Notebook: reworking a nanobody against a DUF1905 domain protein

The most distinctive feature of this site is a tryptophan on a strand, a broad aromatic surface with acidic residues to one side and a methionine and prolines to the other. The target is a DUF1905 domain-containing protein from Actinomycetes, and the binder is a nanobody. Both chains are numbered sequentially from their first residue.

Target sequence: MPATDKPVQEMDTTFTSQIETDGAFATFLTVPGSAELFGTRRPVKVGGTIDGHPFTATLMPSGEGPHWLPIKAALKKAVGKDKGDEVTVHLQQRLS

Starting nanobody: QVQLVESVGGLVQPGDSLRLSCAASGPDFGKYLMAWFRQVPGKEREFVSHIFFRDATYYADSVEGRFTISRDSAKRTVYLQMNTLAPEDTAAYYCAALDYEDADDFDEGGFDSWGQGTLVTVSS

Predicted starting complex, target first:
Amino acid sequence: MPATDKPVQEMDTTFTSQIETDGAFATFLTVPGSAELFGTRRPVKVGGTIDGHPFTATLMPSGEGPHWLPIKAALKKAVGKDKGDEVTVHLQQRLS
Amino acid sequence: QVQLVESVGGLVQPGDSLRLSCAASGPDFGKYLMAWFRQVPGKEREFVSHIFFRDATYYADSVEGRFTISRDSAKRTVYLQMNTLAPEDTAAYYCAALDYEDADDFDEGGFDSWGQGTLVTVSS
Repeated sequence: MPATDKPVQEMDTTFTSQIETDGAFATFLTVPGSAELFGTRRPVKVGGTIDGHPFTATLMPSGEGPHWLPIKAALKKAVGKDKGDEVTVHLQQRLS
Repeated sequence: QVQLVESVGGLVQPGDSLRLSCAASGPDFGKYLMAWFRQVPGKEREFVSHIFFRDATYYADSVEGRFTISRDSAKRTVYLQMNTLAPEDTAAYYCAALDYEDADDFDEGGFDSWGQGTLVTVSS
């Protein structure tokens, strides 16, 4: 079974999370329960919305914990929020 | 763009340990996801490990429990501690870096910056 060669899978998962930072450059969200949701701690490419703004991203392994969702600069500007602010994430597709 | 230089590898016996280092130069060390890959001649480079901000780590199944990636941000250096080495670990080891803003792909093709590689040979 080619478990690693997946077509786009639709999903309908919504969560809230606070924007986190690490150093001057890294802005990200924790994706609660993501290892269980996706059945892996490997990187997972997803799409959806953050506060209604569309995005795609590769969820990053955090080791033993849930994945992190990177917020790139353009998306951060569109959402208009910063460290400590809460956003609503709607995951709509798993792309890998 | 970051420049990466790996330490000299070596010839070791099965069961030995070896520590590789990778010195990074250039601005903004903290924005990079740092990784180790390895390549047996004639094969594609394969993922070994990466380390991300807050020292989050991830390992290939074949090395988990035996290898440890770490870094020292003050020295701008990433390390790979390789324990319990076996002949199948013989390979050229490459340090790689990926800008956080470009973090769409964590396999070989997603990394922008590469060291020259360093050979580790484990006797059979």

The tryptophan is the target's Trp68. In the starting model, the nanobody's CDR2 covers it with Phe53 and Arg54, and Arg54 also pairs with the target's Glu20. Nearby, CDR2 residues Phe52 and Tyr58 reach the target's Met60 and Pro43/Pro61. CDR3 lies along the strand holding the target's Thr58 and reaches its Lys72 and Ala73, while CDR1 touches its Phe25. Structures and outcomes alike are computed: every change in binding below is a prediction, not a measurement. Each round is compared with the baseline, the best design so far.

The first round tests Tyr100→Phe in CDR3. Tyr100 packs on the target's Ala26, Met60 and Pro70, and its side chain hydrogen-bonds to the backbone of Thr27. The mutant is predicted to bind about as tightly as before, so the baseline keeps Tyr100. Phe100 still packs on Ala26 and Pro70 but loses Met60 and the hydrogen bond. The lost hydroxyl seems to matter little here.

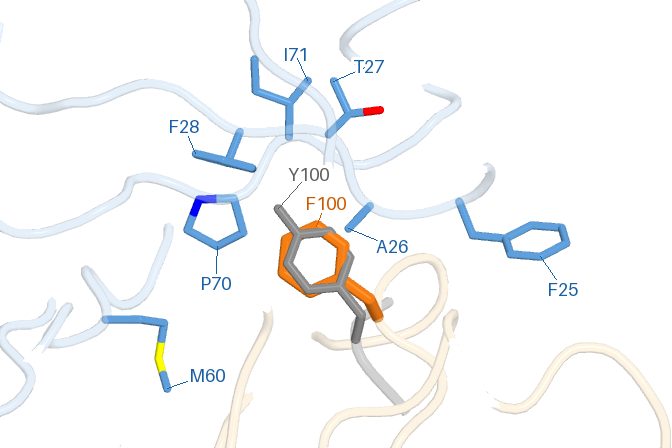
Close-up of Tyr100→Phe near the target's Phe25, Ala26, Thr27 and Pro70, with the old side chain gray, the new one orange and target residues blue. Each close-up shows one of several predicted models, with close polar atoms joined by dashes; only those that persist from model to model count as bonds in the text.

Next comes Ala103→Ile, also in CDR3. The small Ala103 only grazes the target's Thr58 and Met60. With isoleucine the design is predicted to bind more tightly, and Ile103 joins the baseline. It packs on the target's Met60 and Pro70, even though the salt bridge between the binder's Asp61 and the target's Arg42 drops out. A larger greasy side chain probably covers this nonpolar patch better.

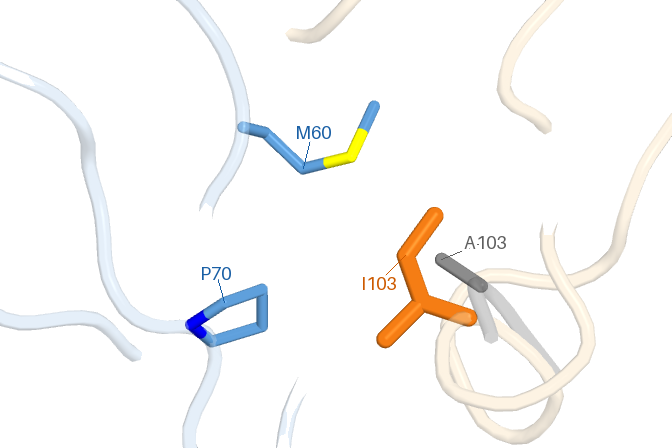
Close-up of Ala103→Ile beside the target's Met60 and Pro70.

This round combines Asp28→Asn in CDR1, Phe52→Asn in CDR2 and Tyr100→Phe in CDR3. Asp28 packs on the target's Phe25, Phe52 on its Met60, and Tyr100 on its Ala26 and Pro70, with side-chain hydrogen bonds to the backbones of Thr27 and Ile71. The combination is predicted to bind far more weakly, and none of it is kept. The model no longer places these residues reliably, so no new contacts can be read. Swapping an aromatic for a polar side chain at 52 is a plausible cause, but the round cannot separate the mutations.

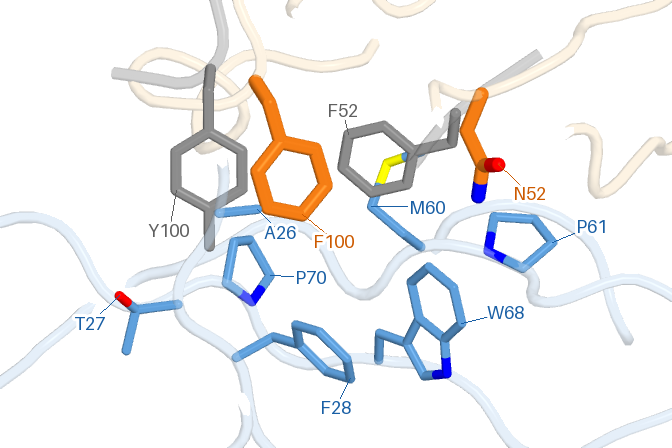
Close-up of Tyr100→Phe and Phe52→Asn near the target's Ala26, Met60, Trp68 and Pro70.

Glu101→Met follows in CDR3. Glu101 packs on the target's Lys72 and Ala73, and its side chain hydrogen-bonds to the backbone of Ala73. The change is predicted to bind more weakly, and Glu101 stays. Met101 packs on the same two residues, but without the hydrogen bond. Losing that bond, and a negative charge near a lysine, likely costs more than the added grease returns.

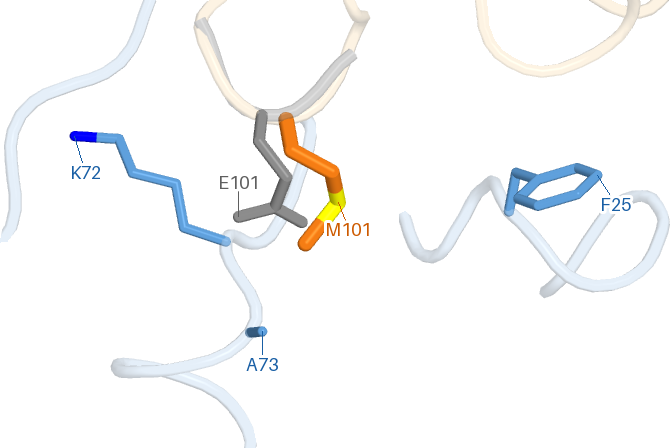
Close-up of Glu101→Met near the target's Phe25, Lys72 and Ala73.

Then Phe106→Val, toward the end of CDR3. Phe106 packs on the target's Pro43 and Met60. Predicted binding becomes far tighter, and Val106 enters the baseline. Yet valine shows contact only with Met60, so the contact list does not explain the gain. A less bulky nonpolar side chain may simply fit more easily.

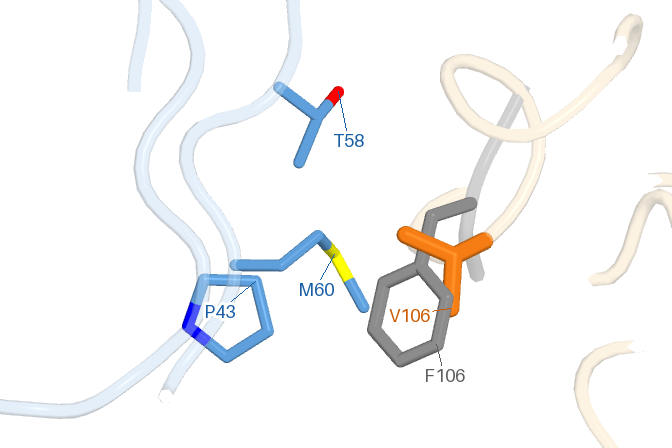
Close-up of Phe106→Val near the target's Pro43, Thr58 and Met60.

In CDR2, Phe52→Trp is up. Phe52 packs on the target's Met60. The tryptophan version is predicted to bind more tightly and becomes the baseline. Trp52 touches Met60, Trp68 and Pro70, and the binder's Asp104 gains a salt bridge with the target's Lys45. The wider aromatic surface probably covers more of the nonpolar patch.

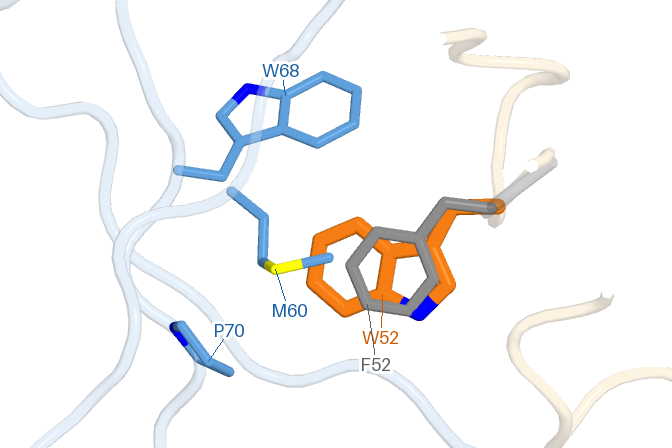
Close-up of Phe52→Trp near the target's Met60, Trp68 and Pro70.

Phe29→Ser alters CDR1 at a residue with no steady contact to the target. Even so, the mutant is predicted to bind far more weakly, and Phe29 remains. Ser29 makes no steady contact either, while the binder's Asp28 loses the target's Phe25 and its Tyr100 loses the hydrogen bond to the backbone of Ile71. Phe29 may support the loop from within the nanobody, a job a small polar serine would do poorly.

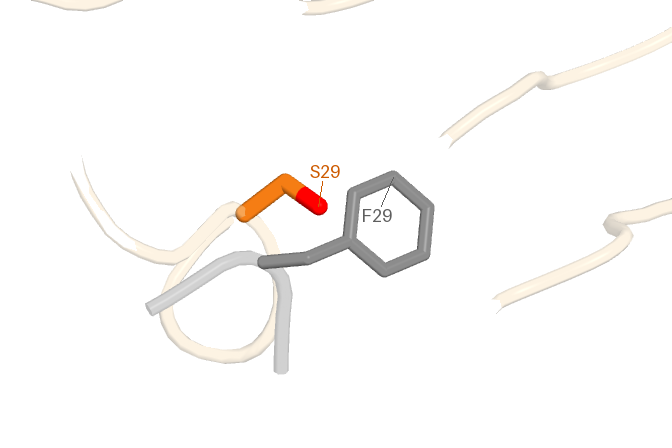
Close-up of Phe29→Ser, with no target residue near enough to be drawn.

Tyr58→His returns to CDR2. Tyr58 packs on the target's Arg42, Pro43 and Pro61. Predicted binding is far weaker, and the tyrosine stays. His58 keeps all three neighbors, so the contacts do not account for so large a drop. One possibility is that the smaller, more polar ring covers the prolines less well.

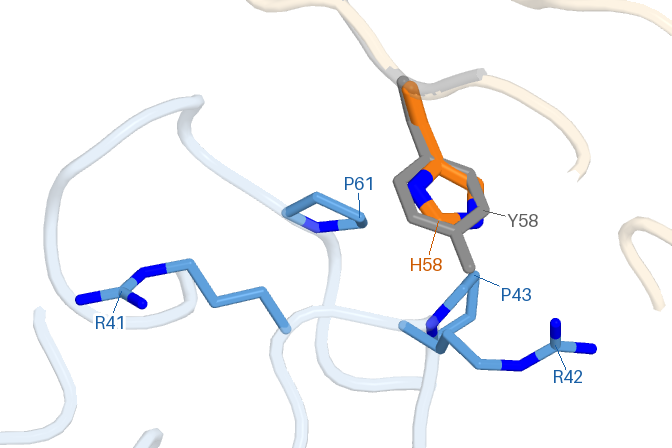
Close-up of Tyr58→His near the target's Arg42, Pro43 and Pro61.

This round makes His50→Met and Trp52→Tyr in CDR2 together with Tyr100→Val in CDR3. His50 only grazes the target's Pro43, Met60 and Pro61; Trp52 packs on its Met60, Trp68 and Pro70; Tyr100 packs on its Ala26 and Pro70 and hydrogen-bonds to the backbones of Thr27 and Ile71. Together they are predicted to bind more tightly, and all of them are carried forward. Met50 now packs on Met60. Tyr52 packs on Met60, Pro61 and Trp68, and its side chain hydrogen-bonds to the backbone of Pro61. Val100 packs on Phe25 and Ala26. The binder's Asp61 also regains its salt bridge with the target's Arg42. The credit cannot be divided among them.

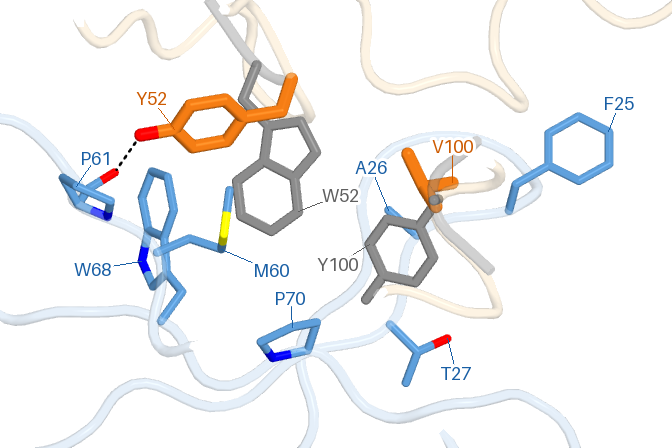
Close-up of Tyr100→Val and Trp52→Tyr near the target's Ala26, Met60, Pro61 and Trp68.

Asp105→Tyr is made in CDR3, where Asp105 packs on the target's Lys45 and forms a salt bridge with it. The mutant is predicted to bind more weakly, and Asp105 stays. Tyr105 holds no steady contact with the target. The loss of a negative charge opposite a lysine is the likely reason.

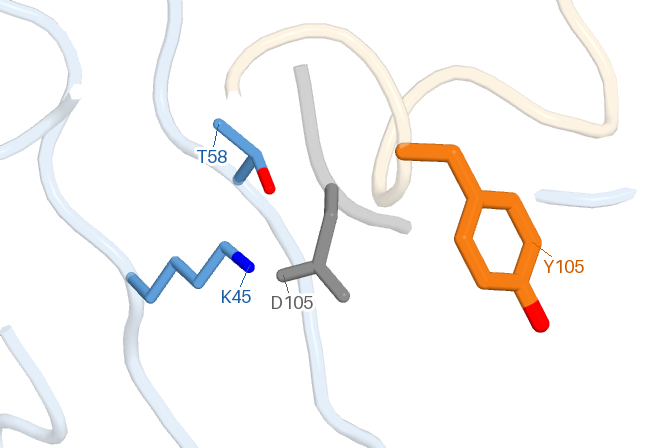
Close-up of Asp105→Tyr near the target's Lys45 and Thr58.

Ile103→Ser revisits a position already changed once. Ile103 now packs on the target's Pro70. With serine, the design is predicted to bind more weakly, so isoleucine is retained. Ser103 makes no steady contact, and the salt bridge between the binder's Asp104 and the target's Lys45 is lost as well. A small polar side chain likely gives this greasy patch too little.

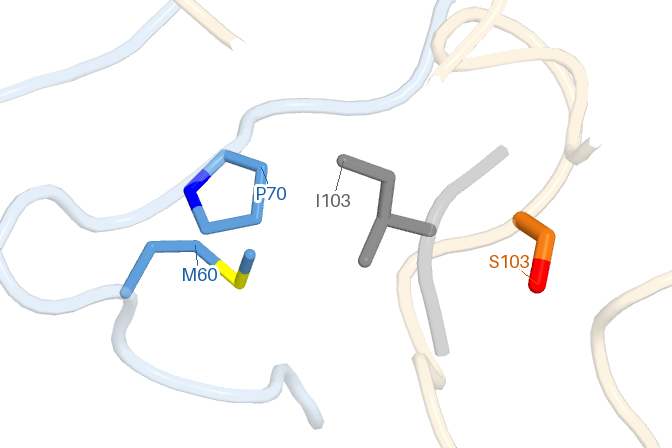
Close-up of Ile103→Ser near the target's Met60 and Pro70.

Next door in CDR3 is Asp104→Tyr. Asp104 forms salt bridges with the target's Lys45 and Lys72, its side chain hydrogen-bonds to Thr56, and its backbone hydrogen-bonds to Thr58. Predicted binding is essentially unchanged, and the baseline stands. Tyr104 gives up the salt bridges but packs on Lys45, Thr56 and Ala57, and the backbone bond to Thr58 persists. The broader packing may offset the lost charge.

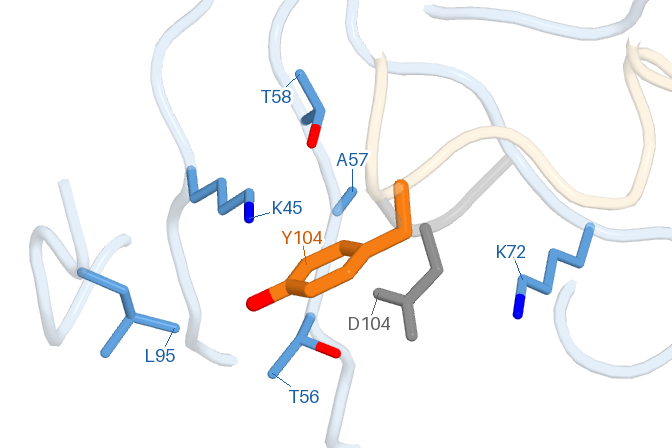
Close-up of Asp104→Tyr near the target's Lys45, Thr56, Ala57 and Lys72.

Asp105→Asn keeps nearly the same size at 105 but removes the charge that pairs with the target's Lys45. This mutation, too, is predicted to bind more weakly and is not adopted. Asn105 has no steady contact with the target. Since tyrosine also fell short here, the negative charge looks like the feature that counts.

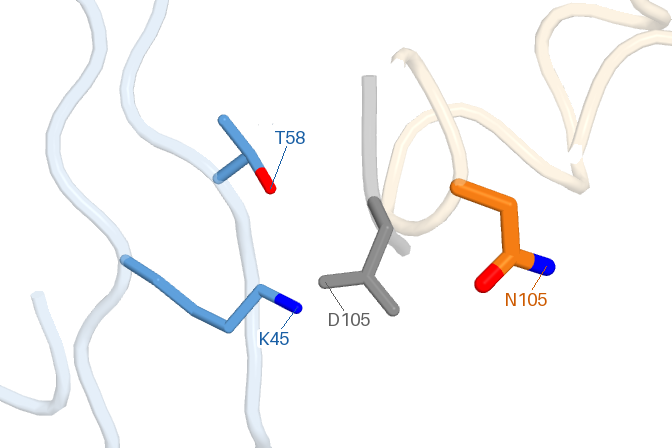
Close-up of Asp105→Asn near the target's Lys45 and Thr58.

Lys31→Tyr changes CDR1, where Lys31 packs on the target's Phe25. The prediction is far weaker binding, and the lysine stays. Tyr31 still packs on Phe25, and no other contact changes, so the contacts leave this large loss unexplained.

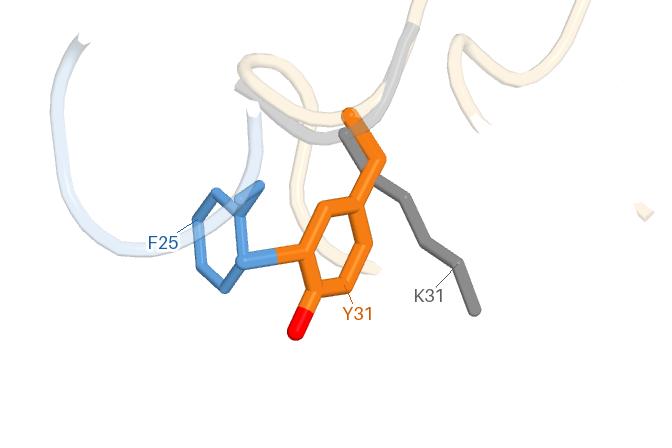
Close-up of Lys31→Tyr near the target's Phe25.

Asp28→Asn, seen earlier only in combination, is now tried alone. Asp28 packs on the target's Phe25. The mutant is predicted to bind about as tightly as the baseline, which keeps aspartate. Asn28 packs on Phe25 too, although the binder's Val106 loses touch with Pro43 and Thr58. The charge at 28 appears to matter little, making this mutation a less likely culprit in the earlier combination, though the baseline has changed since.

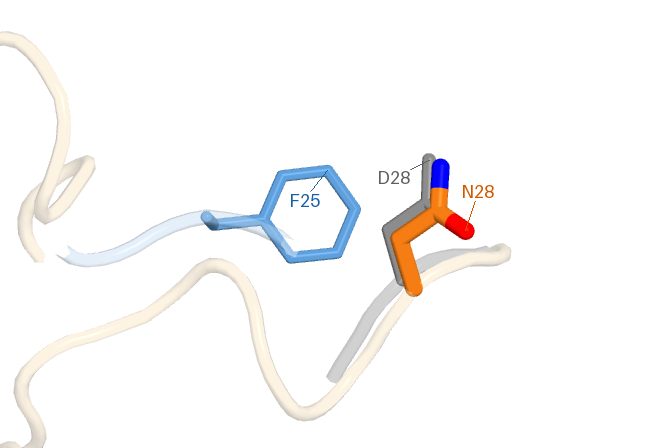
Close-up of Asp28→Asn near the target's Phe25.

Tyr52→Trp puts back the earlier tryptophan, now beside Met50 and with Val100 in CDR3. Tyr52 packs on the target's Met60, Pro61 and Trp68 and hydrogen-bonds to the backbone of Pro61. The reversal is predicted to bind far more weakly, and Tyr52 stays. Trp52 keeps the hydrogen bond but no longer packs on Pro61; the binder's Phe53 loses Asp22 and Met60, and its Asp61 loses Arg42. The bulkier ring may be crowded in these new surroundings.

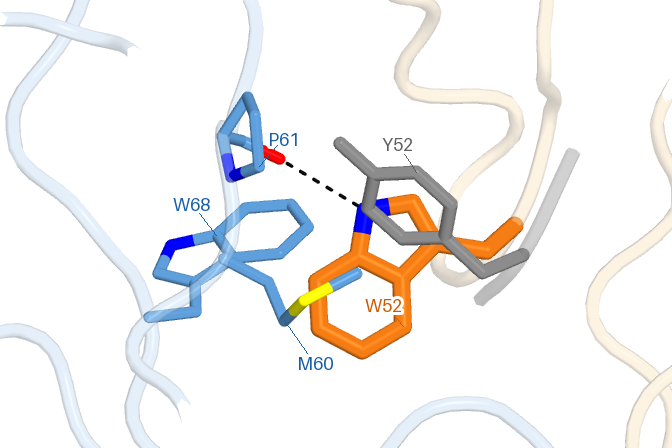
Close-up of Tyr52→Trp near the target's Met60, Pro61 and Trp68.

Gly30→Phe places a large aromatic in CDR1, where Gly30 only skims the target's Phe25. Predicted binding holds level, and glycine is kept. Phe30 comes no closer to Phe25 in any meaningful way, so its added bulk probably finds little target surface to cover.

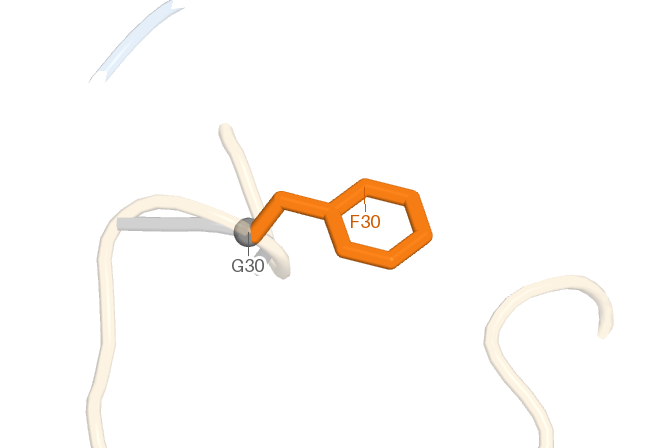
Close-up of Gly30→Phe, with no target residue near enough to be drawn.

Val106→Thr swaps valine for a polar side chain of similar size. Val106 packs on the target's Pro43, Thr58 and Met60. Threonine is predicted to bind more weakly, and valine stays. Thr106 has no steady contact, and the salt bridge from the binder's Asp104 to the target's Lys45 disappears. Polarity is probably what suits this spot poorly.

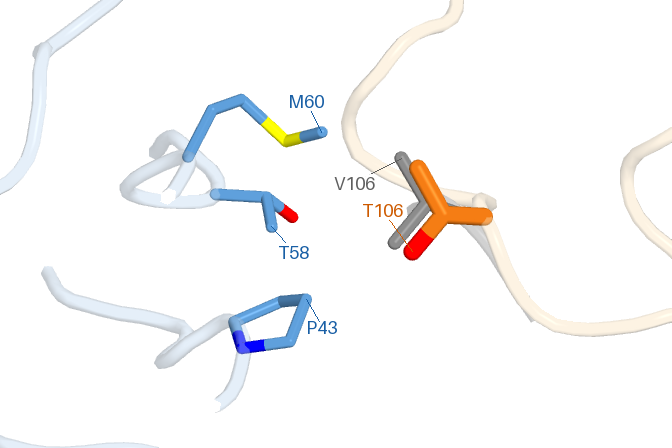
Close-up of Val106→Thr near the target's Pro43, Thr58 and Met60.

Tyr58→Arg tests a long, positively charged side chain where Tyr58 packs on the target's Arg42, Pro43 and Pro61. The result is predicted to bind far more weakly, and Tyr58 remains. Arg58 still packs on both prolines but brings its positive charge close to Arg42. Repulsion between like charges is a likely contributor.

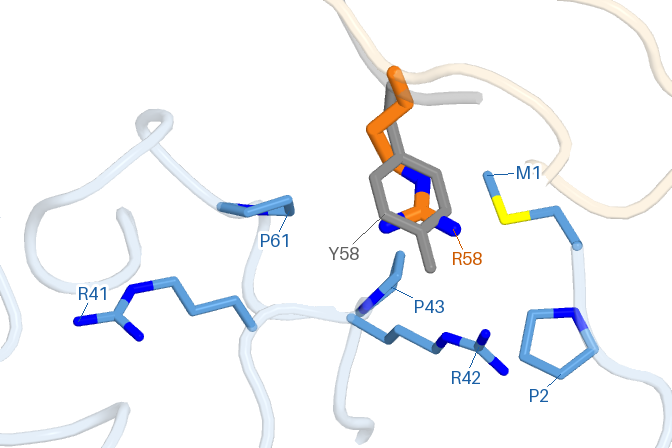
Close-up of Tyr58→Arg near the target's Arg41, Arg42, Pro43 and Pro61.

The overall best is the baseline set by the combined mutations at 50, 52 and 100. It differs from the start by His50→Met, Phe52→Tyr, Tyr100→Val, Ala103→Ile and Phe106→Val, and is predicted to bind far more tightly than the starting design.

Final nanobody: QVQLVESVGGLVQPGDSLRLSCAASGPDFGKYLMAWFRQVPGKEREFVSMIYFRDATYYADSVEGRFTISRDSAKRTVYLQMNTLAPEDTAAYYCAALDVEDIDDVDEGGFDSWGQGTLVTVSS

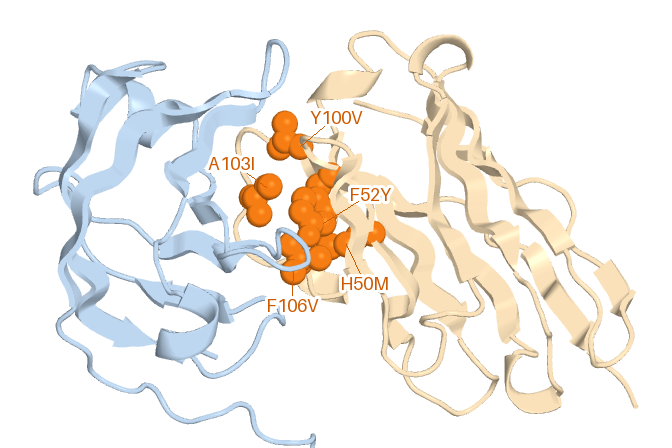
The whole final complex, with the target pale blue, the binder pale orange and the side chains that differ from the start shown as orange spheres.

What this target wants, as far as the predictions go, is a nonpolar center with charges matched around it. Around the target's Met60, Pro61, Trp68 and Pro70, they favor an aromatic at binder position 52, with the best choice depending on its neighbors: tryptophan improves on phenylalanine beside His50, but falls well behind tyrosine once Met50 and Val100 are present. Isoleucine is favored at 103 over alanine or serine, and valine at 106 over phenylalanine or threonine. Tyrosine at 58 suits Arg42 and the prolines; histidine and arginine are both strongly disfavored. Met50 and Val100 were tested only together with Tyr52, so their own worth is open.

Facing the target's lysines, the predictions favor acids at 101 and 105, whereas 104 accepts aspartate or tyrosine. Phe53 and Arg54, which cover Trp68 and, through Arg54, pair with Glu20, were never varied; their importance is inferred from contacts alone. In CDR1, Phe29 and Lys31 are best left alone, while 28 and 30 tolerate the changes tried. The things to avoid are polar side chains at 103 and 106, positive charge beside Arg42, and loss of the acid facing Lys45 at 105.